# Mutating a nanobody against an archaeal 4Fe-4S binding protein

The target is a 4Fe-4S binding protein from an Archaeoglobi archaeon.

Target sequence: MRIYIRFSPKIVGNPIISKVILSTGAPINILRAKIDHSGGEMLLEVPDEFSERVVSEFRKCGVEIREVRTAVEHDRERCIDCGLCISICPTSVFSFSRDFMLELDEKRCVQCGICVSSCPHGALSLVRT

Starting nanobody, numbered sequentially like the target: QVQLQQSGGGLVQAGGSLRLSCAASGRTDSYFYMGWFRQAPGKEREFVGGIAELFGDTTYADSVRGRFTISRDDAKATVYLQMNSLKPEDTAVYYCATSERYGPTRRLSDFDIWGQGTQVTVSS

Predicted starting complex, target first:
């Protein structure tokens, strides 16, 4: 399960992630983080069996929390398998098959959207699932 | 449904600055990308820039990169277009728009809800 959290400057200095891991036992993976003086945002991956407990613990910390169900949509008819998205993706979502057709590993996607804006044929979208 | 109310704009001399605002009301949690477009007389509507709801990633058209900055105020549900170093060729009606796409898009067809438009005129 993928979870987006947003937290205020008041709580950015607190060990929120470590407290939730310790209290739930959940192996929480951080996929993306942006933290500065105005607060923080994170995209997390949590095993489904821990998801309810993890969400509950984050809410107790005063964190805005939301489930994220996104996919990279690939339009095979628009795609010419040029490989531009392979070169620009920072997390290696895209690769070629043995037959030089574009393949996607959506688990690697961190929702930056650079591939969508860069594709000259409009073959890619970030969609809500 | 979300509604977009635009403000700002007007007449400014070349080299000047303006700030446009696009305030969202209604159901804003269903829209994940906010774009700015512009349309000069006799031309097609073109992408200027946009901002993602998650992580605030911005994208700009090459013609405005380095001169225009998009920002947001989540508490006011408002997106801003700060336009600096304005040129006469920036004269256009500016529109804000929302998309259900989670990431950036420049395609007009991906934007569902549009603001009313704001005139920007840059004199030489």
């Amino acid at each position: 399960m993928r979870i987006y959290i947003r937290f205020s400057p008041k709580i950015v200095g607190n060990p929120i992630i470590s407290k939730v891991i310790l209290s739930t036992g959940a192996p929480i993976n951080i996929l993306r983080a942006k933290i500065d003086h105005s607060g923080g945002e994170m995209l997390l991956e949590v095993p489904d069996e821990f998801s309810e407990r993890v969400v509950s613990e984050f809410r107790k910390c005063g964190v805005e929390i939301r489930e994220v169900r996104t996919a990279v949509e690939h339009d095979r008819e628009r795609c010419i398998d040029c490989g531009l998205c392979i070169s620009i993706c920072p997390t290696s979502v895209f690769s070629f098959s043995r037959d030089f057709m574009l393949e996607l590993d959506e688990k690697r996607c961190v929702q930056c959207g650079i591939c969508v804006s860069s594709c000259p044929h409009g073959a890619l979208s970030l969609v809500r699932t | 449904q979300v509604q977009l109310q635009q403000s700002g704009g007007g007449l400014v001399q070349a080299g000047g600055s303006l700030r446009l605002s696009c305030a969202a009301s209604g159901r804003t949690d269903s829209y994940f990308y906010m774009g700015w477009f512009r349309q000069a007389p006799g031309k097609e509507r073109e992408f200027v820039g946009g901002i993602a709801e998650l992580f605030g990633d911005t994208t700009y058209a090459d013609s405005v990169r380095g001169r225009f900055t998009i920002s947001r105020d989540d508490a006011k549900a408002t997106v801003y277009l700060q336009m600096n170093s304005l040129k006469p060729e920036d004269t256009a009606v500016y529109y804000c728009a929302t998309s259900e796409r989670y990431g950036p898009t420049r395609r007009l067809s991906d934007f569902d809800i549009w603001g009313q438009g704001t005139q920007v005129t840059v004199s030489s």

Every structure and binding outcome here is computed rather than measured.

## Design 1

Q: What is the expected affinity change for the nanobody's F55N/D57T variant?

A: A large decrease. In the starting CDR2, F55 nestles among target Y4, R32, A33, K34, E41, M42 and L43, while D57 forms a salt bridge with target R32. The variant cannot be placed reliably, plausibly because it lacks both ring and charge. The starting nanobody remains the incumbent.

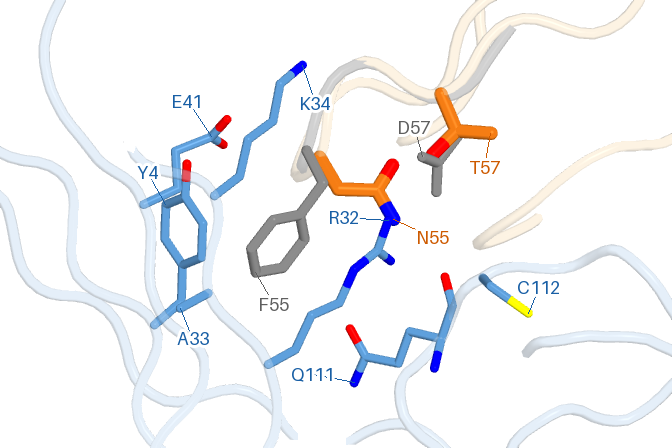
F55N/D57T laid onto the earlier pose near target Y4, R32 and E41, with old side chains gray, new ones orange and target residues blue. These views use one predicted model apiece and draw its polar contacts as dashes; only those that persist from model to model count as bonds in the text.

## Design 2

Q: Does the P104G/T105R variant bind the target more tightly than the incumbent?

A: Yes, it is predicted to. In CDR3, glycine gives up proline's packing against target G113 and S117. R105 reaches target E73 and S125, where threonine had no lasting partner. The backbone hydrogen bond to target L126 passes from binder Y102 to G103. Either flexibility or the new E73 salt bridge could help, and both mutations are kept.

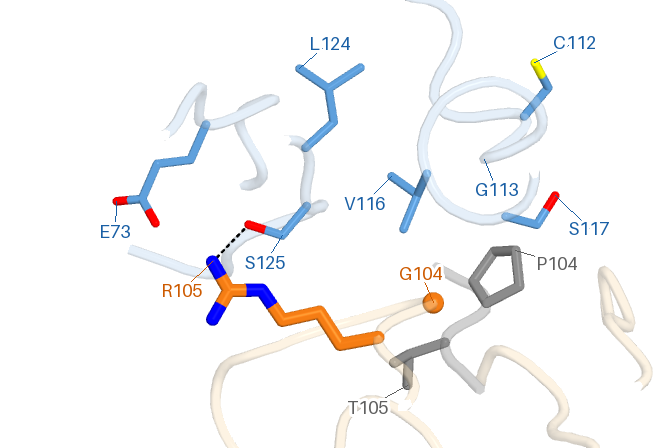
P104G/T105R beside target E73, G113, S117 and S125.

## Design 3

Q: Could T28N/R105Q weaken the interaction with the target?

A: Unlikely; it is expected to strengthen it. CDR1 position 28 has no stable contact before or after. Q105 surrenders arginine's bonds and only grazes target R78, but binder E100 gains a salt bridge and a backbone hydrogen bond with target R128, and binder F32 meets target V127. These gains may outweigh the losses. This becomes the incumbent.

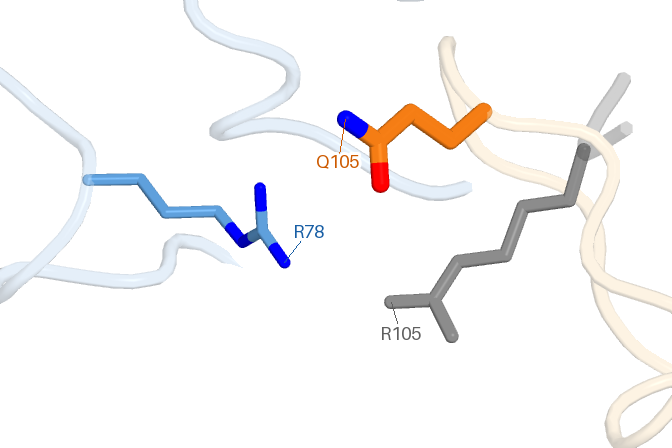
R105Q near target R78, with the old binder laid onto the new pose.

## Design 4

Q: Would D57L/Y102H strengthen the binder's grip?

A: No, the modelled grip is far weaker. L57 trades the salt bridge with target R32 for packing against target I114. H102 leaves target V116 and L126 for V127, and the binder shifts. The lost charge pair is a plausible cause, though the mutations are not separated. Neither is kept.

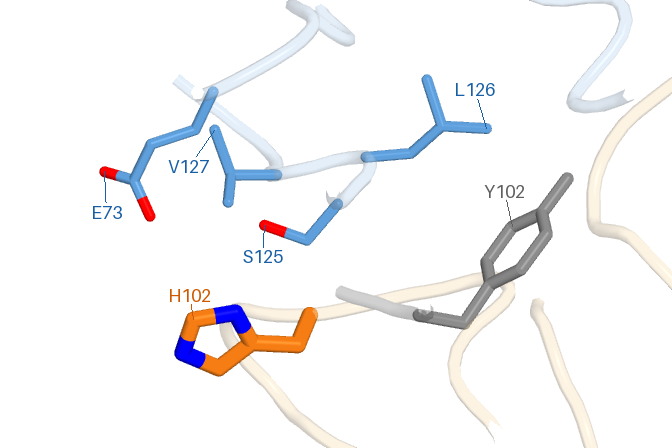
Y102H near target L126 and V127, with the old binder laid onto the new pose.

## Design 5

Q: What affinity change is expected from E53L/F55Q?

A: A steep drop, with no dependable pose. Leucine cannot reproduce E53's salt bridge to target R66, and glutamine lacks F55's broad nonpolar face. Losing both probably unseats CDR2. The incumbent stays.

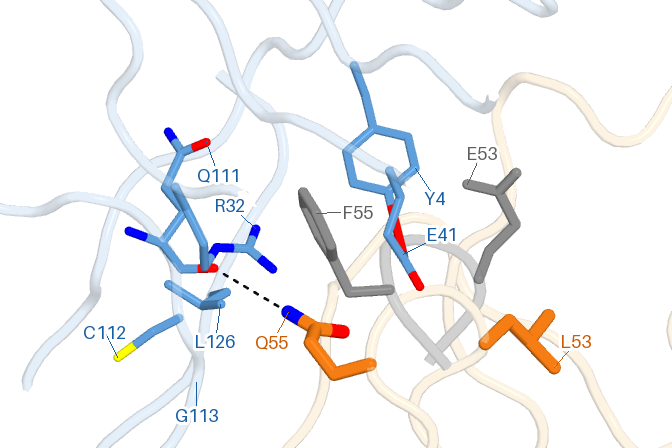
E53L/F55Q with target Y4, R32 and E41.

## Design 6

Q: Does Y102H/D112A bind more tightly than the incumbent?

A: Yes, computed binding is tighter. H102 loses tyrosine's packing against target L126 but retains the backbone bond there and the contact with target V116. Binder position 112 makes no lasting contact in either form. Elsewhere, binder R101 regains a hydrogen bond to target S125, binder D57 meets target C112, and binder R107 no longer sits near the like-charged target R78.

Both mutations carry forward. Since H102 is tolerated here, D57L looks the likelier culprit in design 4.

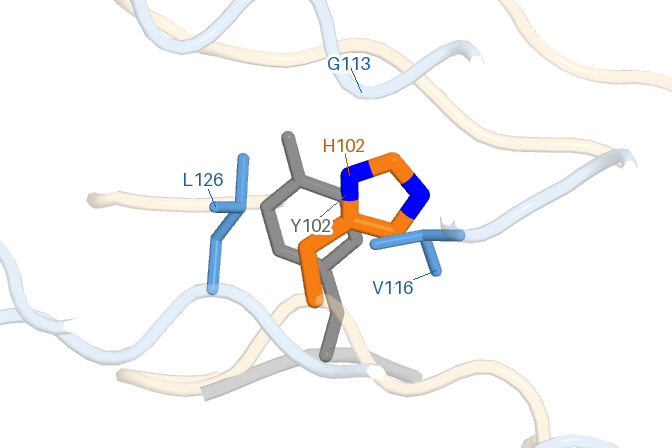
Y102H beside target G113, V116 and L126.

## Design 7

Q: Could F32V/R101T weaken the interaction?

A: Yes, the predicted weakening is large. F32 in CDR1 spans target T70, L126, V127 and R128, whereas valine reaches only T70 and R128. Threonine forfeits R101's salt bridge to target E73 and hydrogen bond to target S125. Both replacements seem too short, and both are discarded.

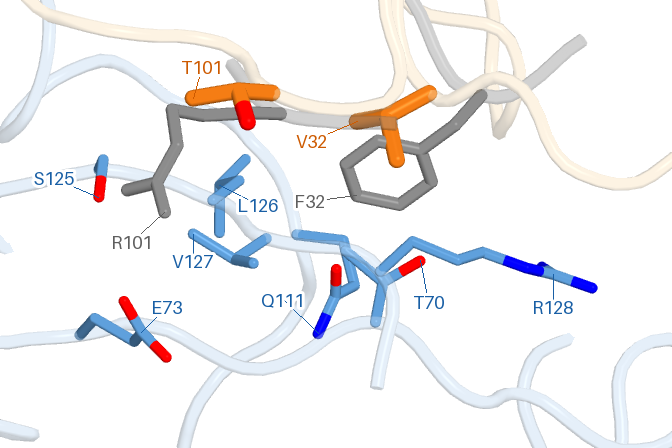
F32V/R101T with target T70, E73 and S125 through R128.

## Design 8

Q: Would E100D/G103H tighten the hold on the target?

A: No, it is predicted to loosen it. Aspartate keeps the charge but loses both of E100's bonds to target R128, perhaps because it is one carbon shorter. H103 gains packing against target C112 and L126 and a backbone bond to the latter, apparently too little compensation. The incumbent stands.

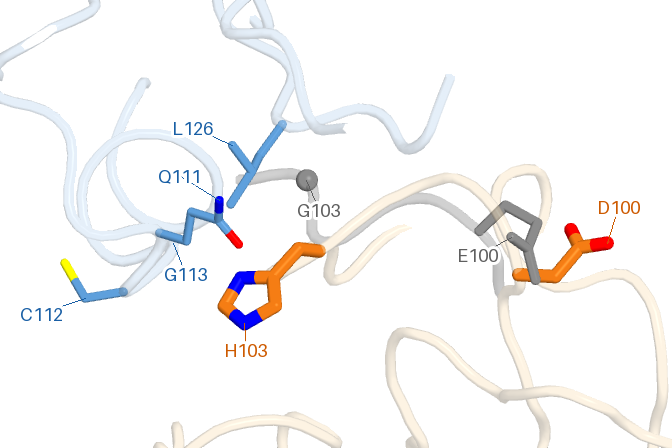
E100D/G103H with target C112 and L126, the old binder laid onto the new pose.

## Design 9

Q: How is affinity expected to change with F32L/E53L?

A: It falls sharply. L32 merely brushes target R66 and R128 in place of the ring's broad packing, and L53 cannot pair with target R66. The pose shifts, suggesting that a hydrophobic side chain alone does not satisfy both sites. Neither mutation is retained.

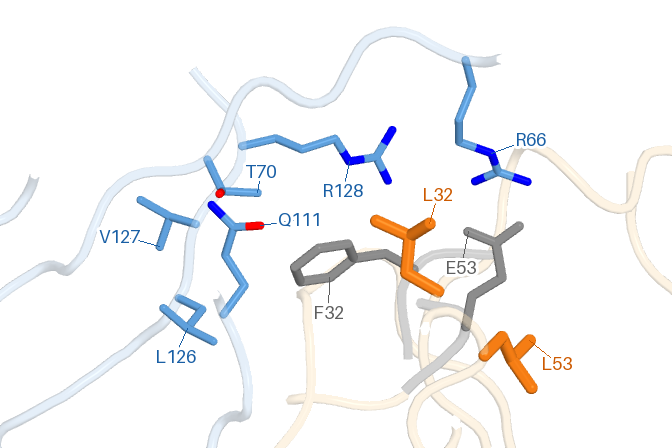
F32L/E53L near target R66, T70 and R128.

## Design 10

Q: Is F55L/G103S a tighter binder than the incumbent?

A: No; modelled binding is much weaker. Leucine still contacts target R32, A33 and E41 but loses Y4, K34, M42 and L43. S103, like the glycine before it, hardly meets the target. An underfilled site around binder position 55 is the likelier explanation, although serine could also disturb CDR3. The pair is dropped.

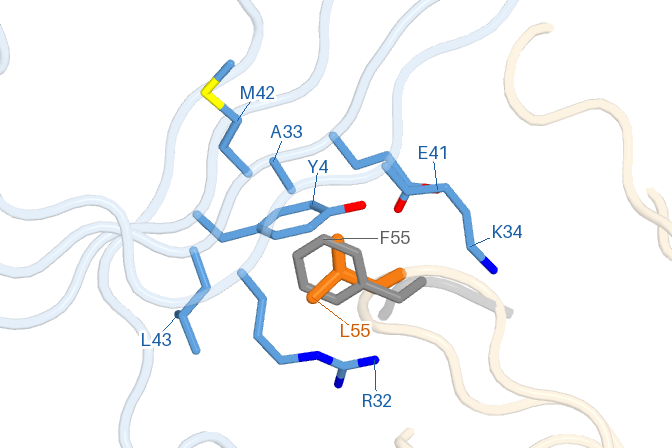
F55L among target Y4, R32 through K34, and E41 through L43.

## Design 11

Q: Could F32Y/R101Y weaken binding?

A: Yes, the prediction is weaker binding. Y32 hydrogen-bonds to target R128 but lets go of target T70, L126 and V127. Y101 lies against target S125 and V127 without arginine's salt bridge to E73, and the binder shifts. The new contacts seem a poor exchange, so the incumbent holds.

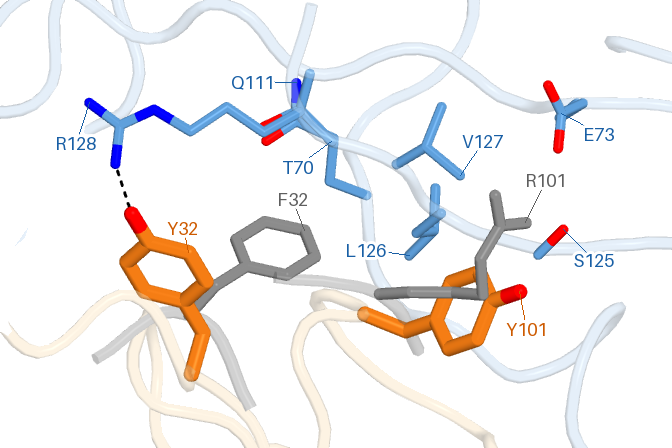
F32Y/R101Y with target T70, E73, S125 and R128.

## Design 12

Q: Would Y31K/H102Y strengthen the grip?

A: No, the computed grip weakens. Either residue at CDR1 position 31 only skims target R128. Y102 restores packing against target L126, but binder D57 loses target C112 and binder R107 again approaches target R78. Repulsion there, or between the new lysine and target R128, may contribute. Neither mutation is kept.

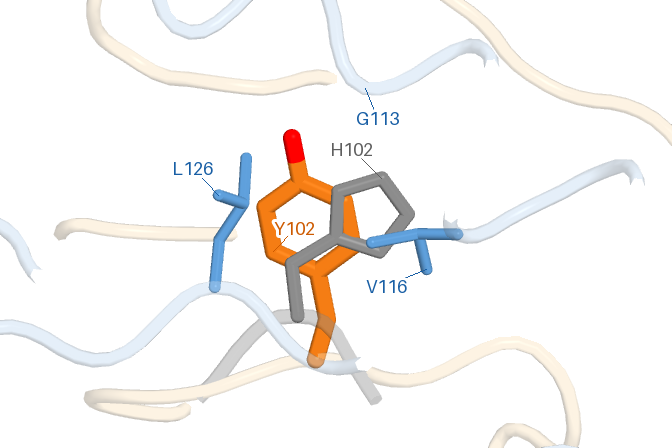
H102Y beside target G113, V116 and L126.

## Design 13

Q: What is the expected affinity change for F55I/G104Y?

A: A large decrease, and no trustworthy pose emerges. Branched isoleucine may fit poorly where F55's flat ring sits. Tyrosine may also hinder the loop shape that lets G104 bond to the backbone of target L124. The incumbent is unchanged.

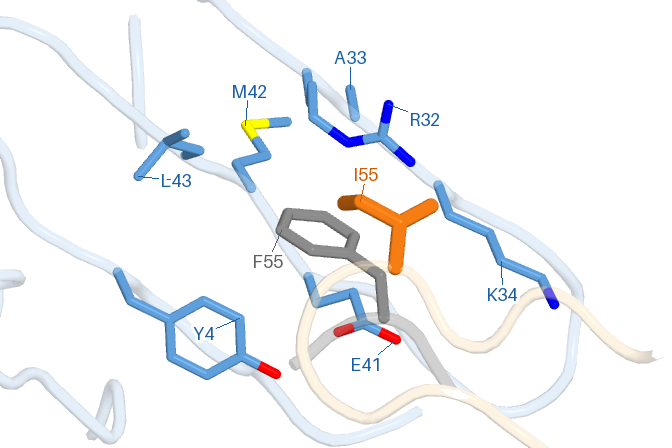
F55I with target Y4, R32, K34 and L43.

## Design 14

Q: Does H102F/Q105T bind more tightly than the incumbent?

A: No; predicted binding is weaker. F102 leaves target V116 and spreads across V68, T70, Q111 and L126. However, T105 loses glutamine's hydrogen bond to target R78, and binder R101 loses its own to target S125. Wider packing apparently fails to repay these polar losses, and the variant is set aside.

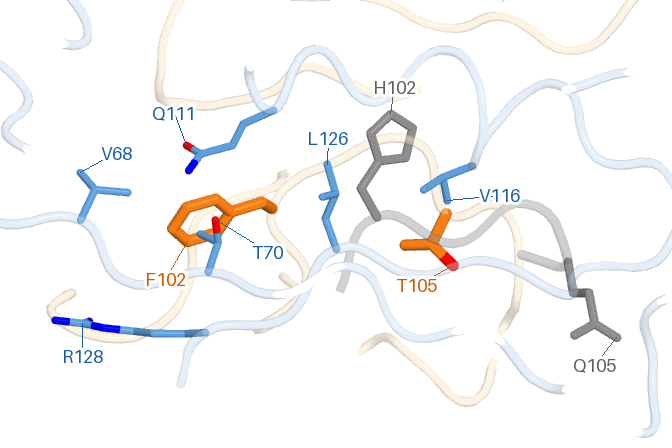
H102F/Q105T near target V68, T70, V116 and L126, with the old binder laid onto the new pose.

## Design 15

Q: Could H102Y/G104P weaken the interaction?

A: Yes, it is expected to weaken it greatly. Y102 preserves the backbone bond to target L126. P104 rests against target V116 but loses glycine's backbone bond to target L124, while binder F32 loses target L126 and V127. Proline is rigid and has no amide hydrogen, which may disrupt this backbone pairing. The incumbent stays.

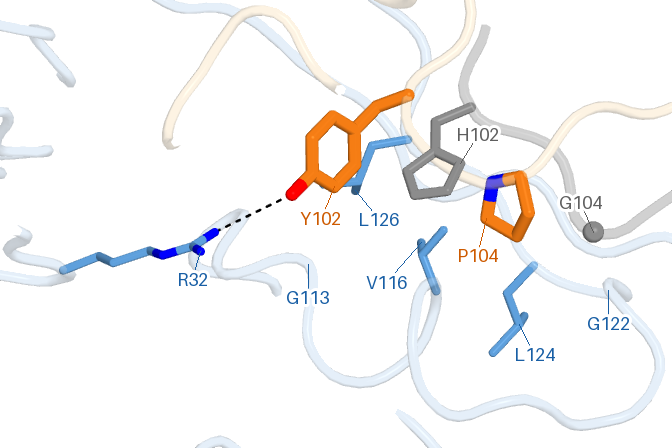
H102Y/G104P with target V116, L124 and L126.

## Design 16

Q: Would F32L/F55Y strengthen the binder's hold?

A: No, the predicted hold is far weaker, with no reliable placement. Leucine removes the ring lying against target L126 through R128, and tyrosine adds a hydroxyl that F55's snug site may not accommodate. F32L also appears in design 9, so tyrosine cannot be singled out. Both are rejected.

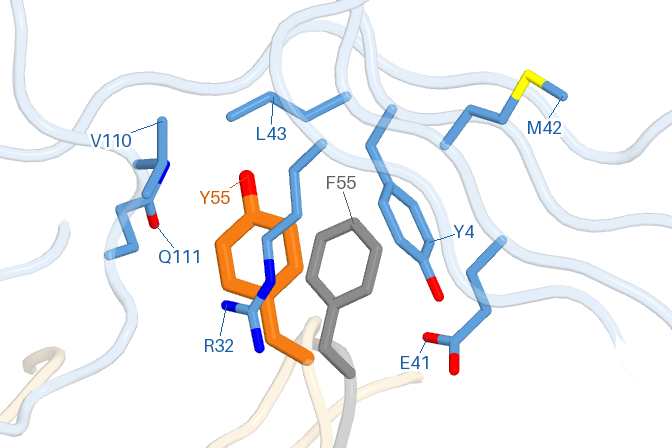
F55Y laid onto the earlier pose near target Y4, R32, E41 and L43.

## What this target wants

The best overall is design 6, which carries T28N/Y102H/P104G/T105Q/D112A. It is predicted to bind far better than the starting nanobody, with a confidently modelled interface.

Final sequence: QVQLQQSGGGLVQAGGSLRLSCAASGRNDSYFYMGWFRQAPGKEREFVGGIAELFGDTTYADSVRGRFTISRDDAKATVYLQMNSLKPEDTAVYYCATSERHGGQRRLSDFAIWGQGTQVTVSS

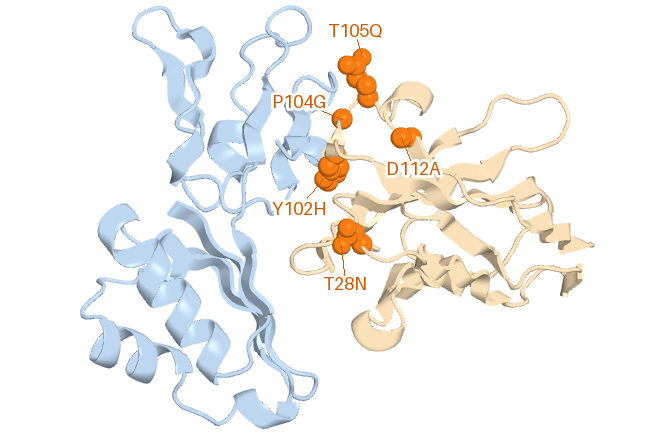
The final complex, with the target pale blue, the binder pale orange and side chains that differ from the start as orange spheres.

The predictions favor two phenylalanine anchors on the binder: F55 against the target strands around Y4, A33 and L43, and F32 against target T70 and L126 through R128. Around them they favor complementary charges, with binder E53, D57, D74 and E100 facing target R66, R32, R6 and R128 respectively, and binder R101 facing target E73.

In CDR3, they favor histidine at 102 and glycine at 104, pairing with the backbone of target L126 and L124, and glutamine at 105, hydrogen-bonding to target R78.

Because the mutations come in pairs, these individual preferences are inferences. Together they argue against replacing either anchor, shortening or neutralizing the final salt-bridge partners, putting proline or bulk at binder position 104, and bringing positive charge near target R78.